Biochemist: The target is a HEPN domain-containing protein from the DPANN group.

Target sequence: MNFEFSLNNGKVKKVPPNKIRASSLFVSSVHAIETAKKIQLDIKTSKTILRELYEGLREYCEAIGYLKGYKFLDHESIGFFLRDVLEEHSIYKKFDRYRKLRNGINYYGNDIAIETVEEAINDIPELVDRLERIKSNF

Starting minibinder sequence: NENLEIFEINVGGLRGLVPLTPEQRRRLAEIRAELERGRTAEARRLVREFYRDFARDNSVLRLMINIIDIFIQ

In silico complex, binder last:
Amino acid sequence: MNFEFSLNNGKVKKVPPNKIRASSLFVSSVHAIETAKKIQLDIKTSKTILRELYEGLREYCEAIGYLKGYKFLDHESIGFFLRDVLEEHSIYKKFDRYRKLRNGINYYGNDIAIETVEEAINDIPELVDRLERIKSNF
Amino acid sequence: NENLEIFEINVGGLRGLVPLTPEQRRRLAEIRAELERGRTAEARRLVREFYRDFARDNSVLRLMINIIDIFIQ
């Protein structure tokens, strides 16, 4: 499975580049991550924090997609974009892990260890910062 | 004007997260003014200066100013 397969099978659509849609997603990503950082982590908030962190990471990746003229119809294909188009294999591995954790929480009722959420609180903002540097000329 | 619209989205979207200092507000207003005038090169210079002066140590400001920069290019 790769990005070309997702594109050929309608999981990704080629669209006109869209700076306005991308801008809205970048801002929403920052909001999600900063909101997650303000929530005190405990057993009641752990799933909420992970969901919000993942949402921020996903939105940031989708924003980069819109700048490059791609619309993602599933989240797995965002991973293939990171790996195959951006050639960011380490970011891909972490994105794919957090995608699977979030799916477990949302669709299978899985619990999540507080230690895992602590890791994500440190990890996901750093991933977004790395993606920012990749797209930035500073 | 797409650049101005994007500037307003980025600044407005972050307003509730981090209060801006009076100097930061003046600098963003100056960037906005150069975008209104169509002076893209001047706006980019001001963005780089904002990054240098405020954004290195503030992740929210850094994300905001990097987003603004992508639409000035």

Structural biologist: All structures and binding outcomes here are computed predictions, not measurements.

Biochemist: Rate binder Phe71 to Ala as positive, negative or null for affinity.

Structural biologist: Strongly negative, by prediction. Phe71, on binder helix 4, rests against target Lys19 and Ser23. Alanine removes most of that hydrophobic side chain, but the variant cannot be placed reliably on the target, so its contacts are unknown.

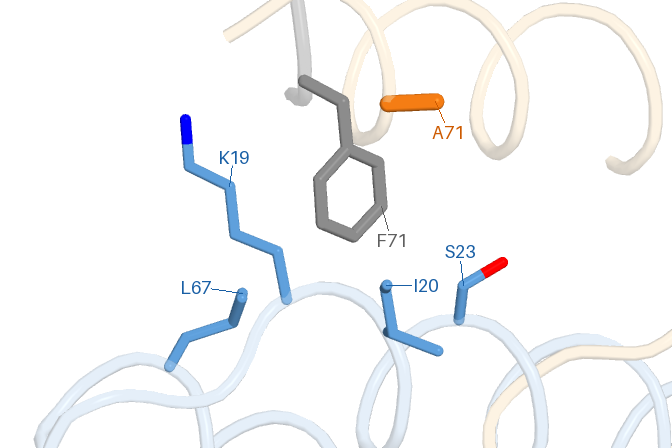
Phe71 to Ala, overlaid on the parent's pose, with the old side chain gray, the new one orange, and target Lys19, Ser23 and Leu67 blue. Only one of the repeated predictions is pictured each time, with dashes for its possible hydrogen bonds; some don't hold up in repeat predictions, and the text doesn't count them.

Biochemist: Is the Leu63 to Arg variant a weaker or stronger partner?

Structural biologist: Much stronger, the prediction says. On helix 4, Leu63 touches target Val30, Tyr60 and Glu132. Arginine lies against target Val30 and Val128 and forms salt bridges with Asp129 and Glu132. Its hydrocarbon stem and charged tip seem to suit this mixed surface, though helix 1 contacts also shift, so the bridges may not explain the gain. This becomes the parent sequence.

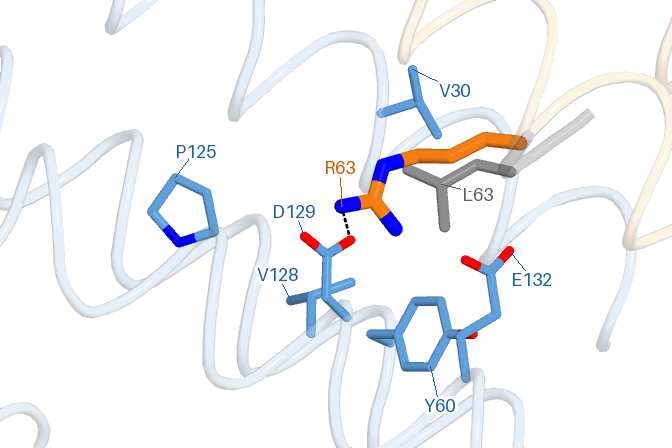
Leu63 to Arg, with target Val30, Val128, Asp129 and Glu132.

Biochemist: How does Asn10 to Leu change affinity?

Structural biologist: It is predicted to raise it. Asn10, on helix 1, only grazes target Ser23 and Val27 in this parent. Leucine settles against Ser23, plausibly replacing an underused polar group with one that is easier to bury. The swap joins Arg63 in the parent sequence.

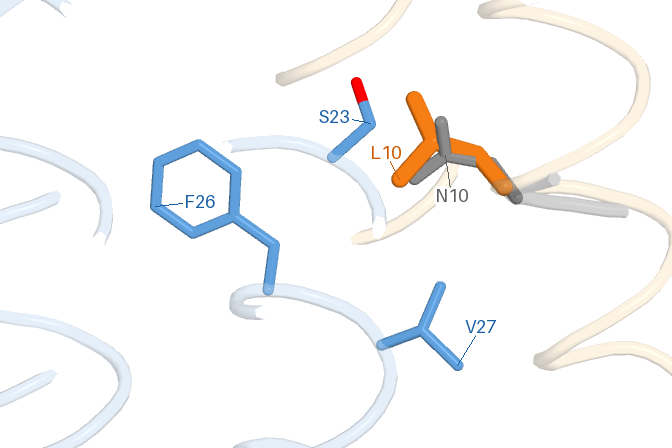
Asn10 to Leu, with target Ser23, Phe26 and Val27.

Biochemist: Does Leu17 to Phe improve affinity?

Structural biologist: No, predicted affinity drops. Leu17, on helix 1, meets target Val30, His31 and Glu34. The ring keeps the last two but misses Val30, though that alone may not explain the drop. Leucine stays.

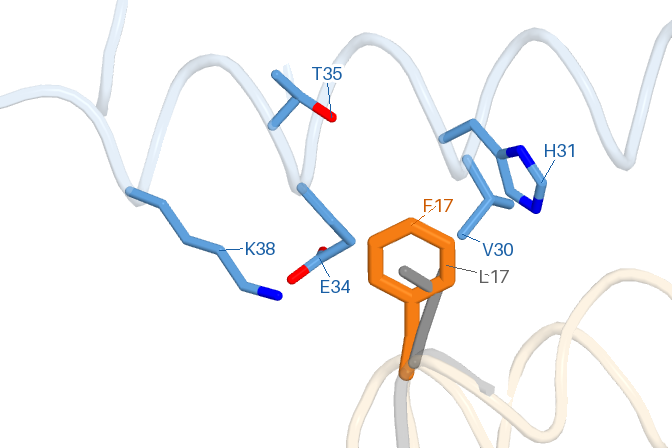
Leu17 to Phe, with target Val30, His31 and Glu34.

Biochemist: Characterise the effect of Phe71 to Asp on binding.

Structural biologist: Unfavourable: modelled binding suffers badly. In this parent, Phe71 contacts target Lys19, Phe26 and Leu67. Aspartate gives these up for a salt bridge to target Lys135, apparently poor compensation for leaving a hydrophobic patch uncovered.

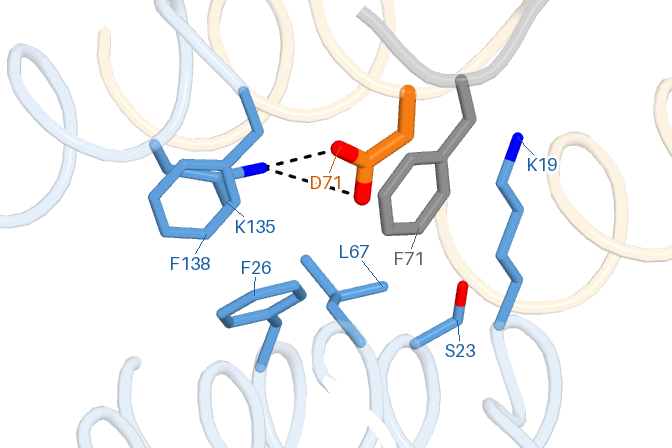
Phe71 to Asp, with target Lys19, Phe26, Leu67 and Lys135.

Biochemist: Is Asn66 to Glu positive, negative or null for affinity?

Structural biologist: Sharply negative, as computed. Asn66, on helix 4, just brushes target Glu132. Glutamate presses against that residue, bringing two negative charges together, and repulsion is the likely cost. Binder Arg63 also loses touch with target Val128.

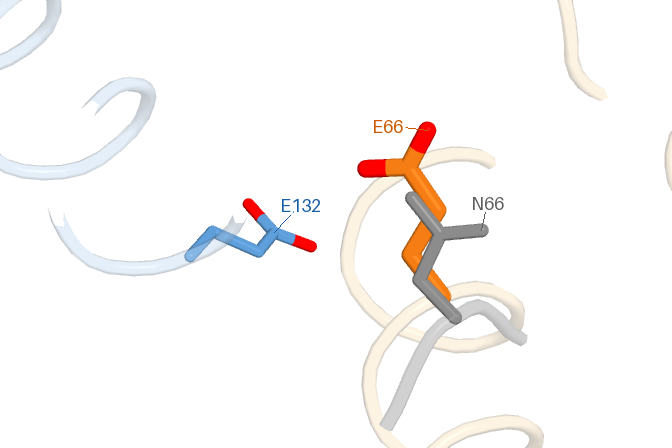
Asn66 to Glu, with target Glu132.

Biochemist: Does Arg63 to Tyr make a weaker or stronger partner?

Structural biologist: Weaker, in the model. Tyrosine keeps the contacts with target Val30 and Val128 and adds Glu132, but the salt bridge to Asp129 becomes a hydrogen bond. Binder Ile70 also leaves target Phe138. Which change matters is unclear.

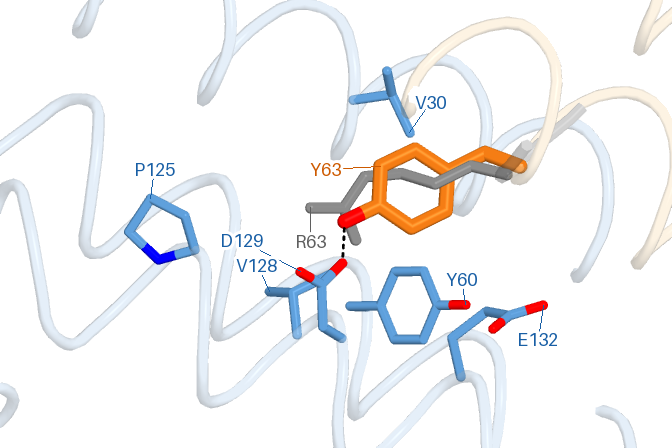
Arg63 to Tyr, with target Val30, Val128, Asp129 and Glu132.

Biochemist: What does Leu14 to Tyr do to affinity?

Structural biologist: It is expected to lower it greatly. Both side chains reach from helix 1 to target Val27 and Val30. However, binder Arg62 loses its salt bridge to target Asp129, and binder Arg63 its contact with target Val128. The larger ring may disturb how helix 4 sits.

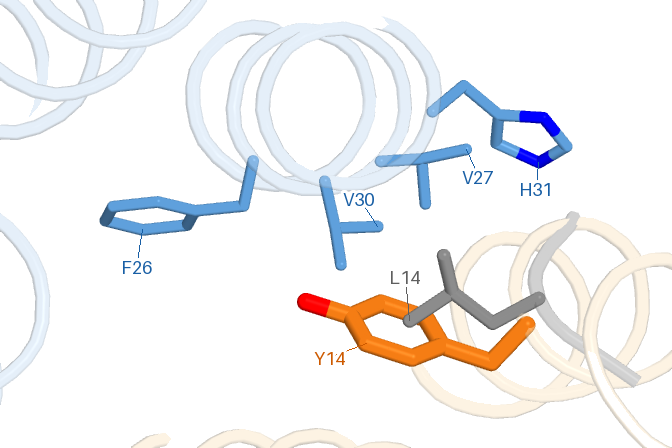
Leu14 to Tyr, with target Val27 and Val30.

Biochemist: Tell me whether Phe71 to Leu improves affinity.

Structural biologist: Yes, predicted affinity improves. Leucine still covers target Phe26 and Leu67, and a backbone hydrogen bond replaces the packing against target Lys19. Binder Met64 gains a contact with target Val30, while binder Leu14 loses its contacts with target Val27 and Val30. A smaller but still substantial hydrophobic side chain seems to fit better. The parent sequence now carries Leu10, Arg63 and Leu71.

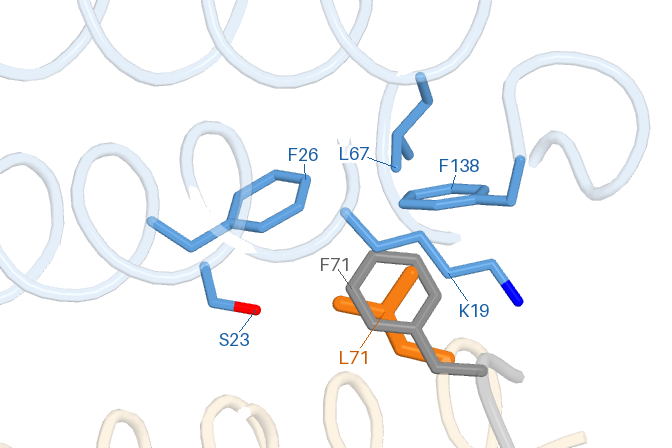
Phe71 to Leu, with target Lys19, Phe26 and Leu67.

Biochemist: How would you characterise Asn66 to Leu?

Structural biologist: Neutral: computed binding is about the same. Either residue leans on target Glu132. Tolerance of leucine supports the idea that glutamate's problem here is its charge. The parent keeps Asn66.

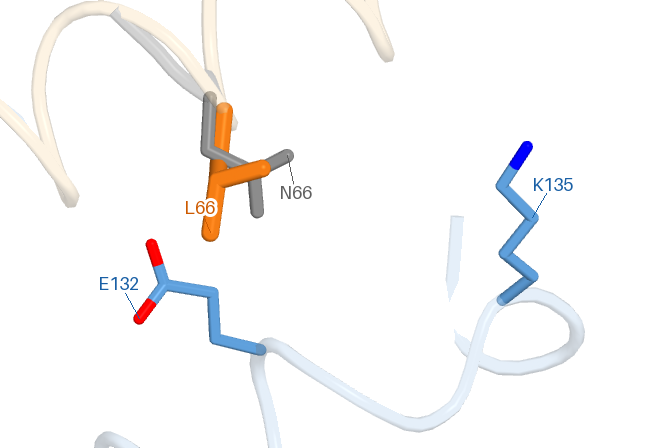
Asn66 to Leu, with target Glu132 and Lys135.

Biochemist: Rate the reversal, Arg63 to Leu, for affinity.

Structural biologist: Essentially null, by prediction. Leucine loses the salt bridge to target Asp129, keeps Val30 and Val128, and adds Tyr60 and Glu132. Packing may stand in for the charge pair, but the contacts don't explain why arginine's large advantage in the starting sequence disappears in this one. Arg63 stays.

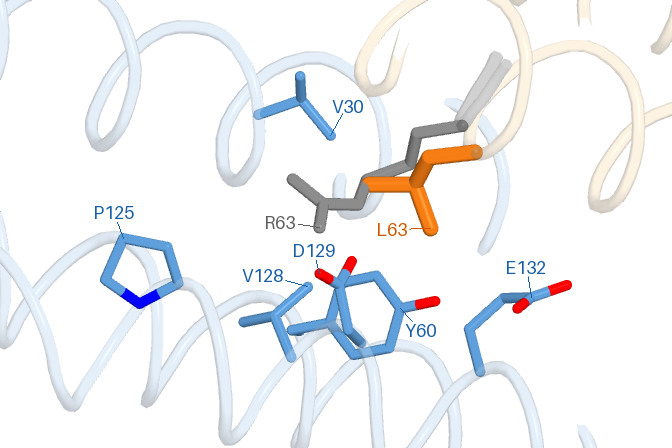
Arg63 to Leu, with target Val30, Tyr60, Val128 and Asp129.

Biochemist: Is the Gly13 to Tyr variant weaker or stronger?

Structural biologist: Far weaker, as modelled. Gly13, on helix 1, makes a backbone hydrogen bond to target His31. Tyrosine contacts target Val27, Val30 and His31 and hydrogen-bonds to the His31 backbone. Yet binder Ile9 loses target Ser23, and binder Leu17 loses target Val30 and His31. The added bulk probably keeps the helix from lying close.

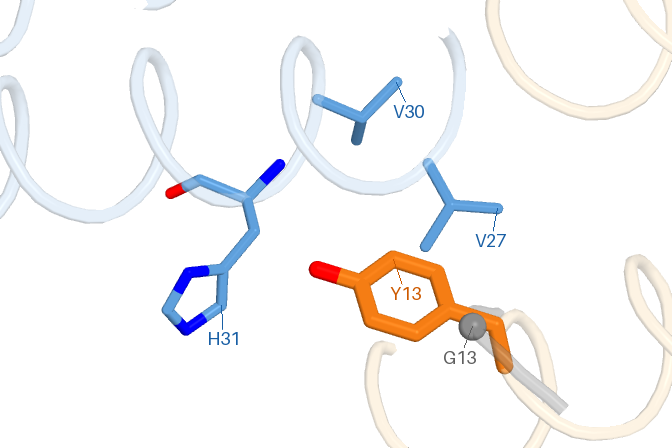
Gly13 to Tyr, with target Val27, Val30 and His31.

Biochemist: How does Leu17 to Gly change affinity?

Structural biologist: The prediction leaves it about unchanged. Leucine's contacts with target Val30, His31 and Glu34 vanish, and glycine makes no lasting ones. New contacts elsewhere, including binder Val60 with target Val30, may compensate, or Leu17 may simply contribute little. The parent is unchanged.

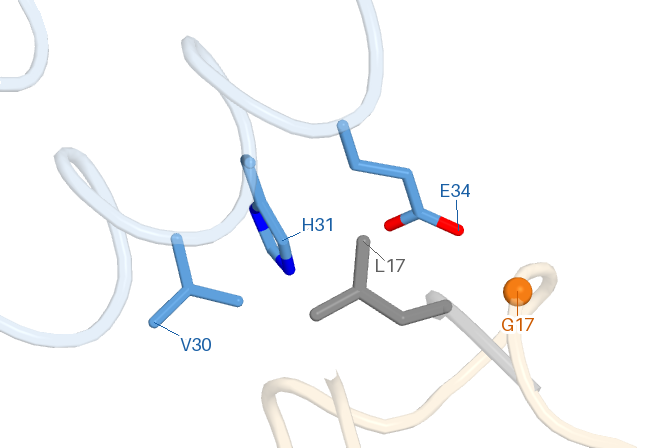
Leu17 to Gly, with target Val30, His31 and Glu34.

Biochemist: Does Leu10 to Trp improve affinity?

Structural biologist: No, computed affinity drops. Leucine sits against target Ser23, whereas tryptophan loses that contact and only skims target Val27. Its large, rigid ring presumably cannot settle into the same spot.

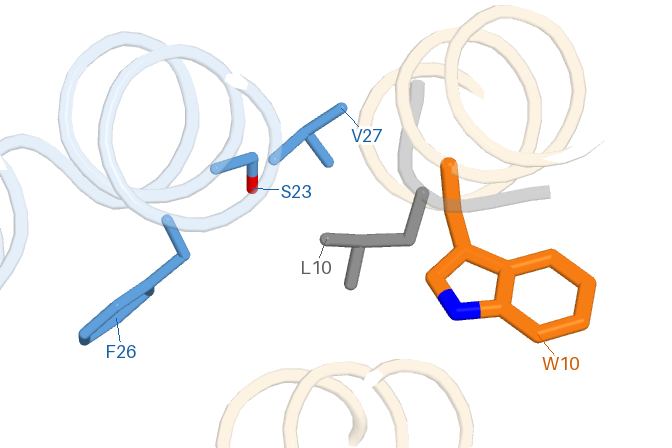
Leu10 to Trp, with target Ser23, Phe26 and Val27.

Biochemist: Characterise the effect of Leu71 to Lys.

Structural biologist: Very unfavourable: predicted binding falls steeply. The backbone hydrogen bond to target Lys19 survives, but the packing against target Phe26 and Leu67 is gone. Together with aspartate, this suggests that neither charge can replace hydrophobic cover here.

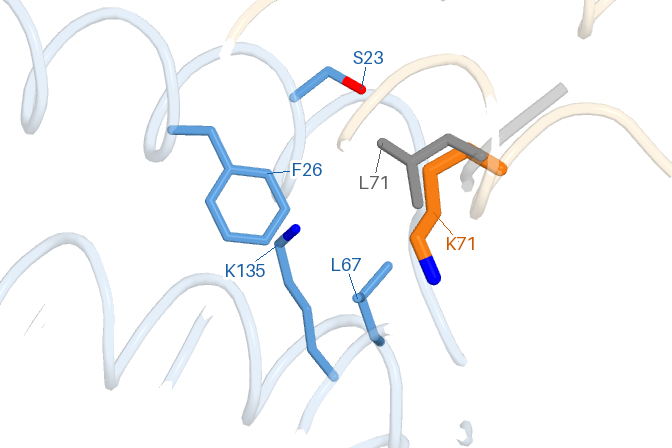
Leu71 to Lys, with target Phe26, Leu67 and Lys135.

Biochemist: Is Ile6 to Glu positive, negative or null?

Structural biologist: Negative for expected affinity. Ile6, on helix 1, touches target Lys19. Glutamate keeps that contact and adds a salt bridge to it, so the local contacts don't explain the loss. Perhaps the charge pair fails to repay the cost of shedding water.

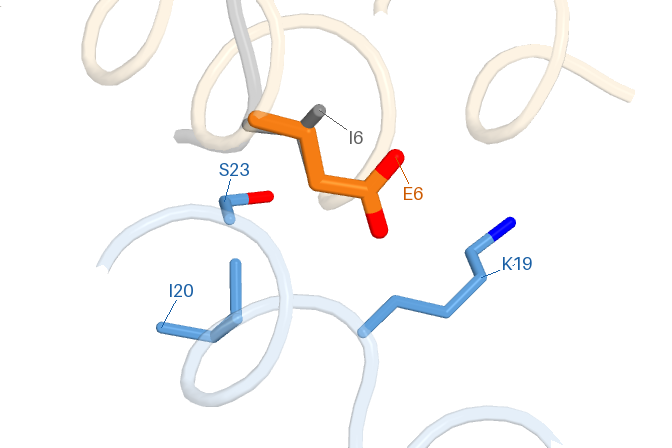
Ile6 to Glu, with target Lys19, Ile20 and Ser23.

Biochemist: Is the Arg63 to Trp variant a weaker or stronger partner?

Structural biologist: Neither, in the prediction. Tryptophan keeps target Val30 and Val128, extends to Ile33 and Glu132, and meets Asp129 with packing and a hydrogen bond instead of a salt bridge. The broader contact may offset the lost charge. Arg63 remains.

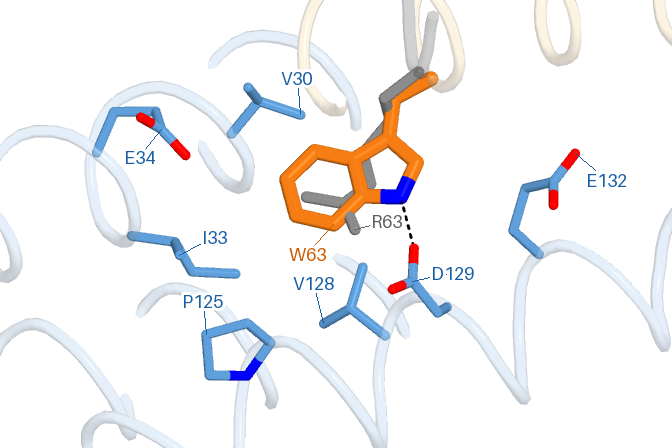
Arg63 to Trp, with target Val30, Ile33, Val128 and Asp129.

Biochemist: How does Leu17 to Phe change affinity in the current parent?

Structural biologist: It is predicted to leave it about the same. The ring again keeps target His31 and Glu34 and misses Val30. This time binder Leu14 regains target Val27 and Val30, which may cushion a swap that is costly in the Phe71 parent. Leu17 stays.

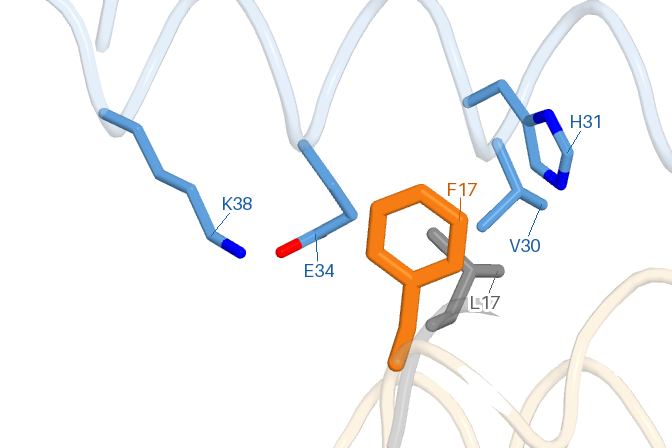
Leu17 to Phe, with target Val30, His31, Glu34 and Lys38.

Biochemist: Which sequence is best overall?

Structural biologist: The one carrying Asn10 to Leu, Leu63 to Arg and Phe71 to Leu. It is predicted to bind far better than the start, with a confidently modelled interface.

Final sequence: NENLEIFEILVGGLRGLVPLTPEQRRRLAEIRAELERGRTAEARRLVREFYRDFARDNSVLRRMINIIDILIQ

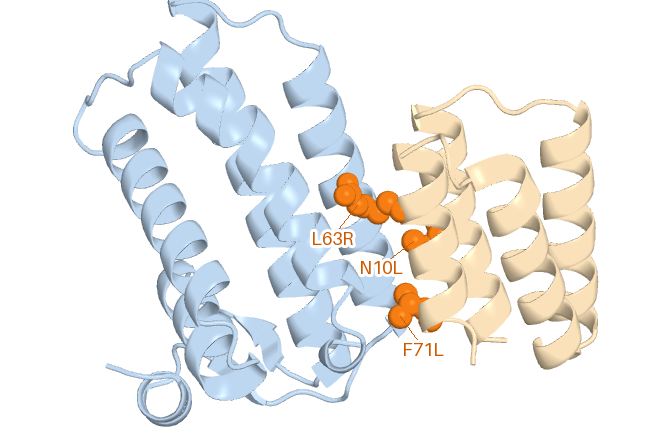
The final complex, with the target pale blue, the binder pale orange and the side chains changed from the start as orange spheres.

Biochemist: What does this target want from a binder?

Structural biologist: The predictions favour an interface carried by binder helices 1 and 4. On helix 4, position 71 needs a substantial hydrophobic side chain over target Phe26 and Leu67: leucine beats phenylalanine, while alanine, aspartate and lysine fare very poorly. Position 63 suits arginine, which spans target Val30, Val128 and Asp129. Leucine and tryptophan match it in the final background, whereas tyrosine falls short in an earlier one. Position 66 accepts asparagine or leucine, but negative charge beside target Glu132 is best avoided.

On helix 1, the predictions favour modest size: glycine at 13, leucine at 10 and 14, and isoleucine over glutamate at 6. Large aromatic rings at 10, 13 and 14 all lower predicted affinity. Position 17 is more forgiving, though phenylalanine offers no gain. Extra contacts or a new salt bridge do not guarantee better predicted binding, especially when they displace hydrophobic packing.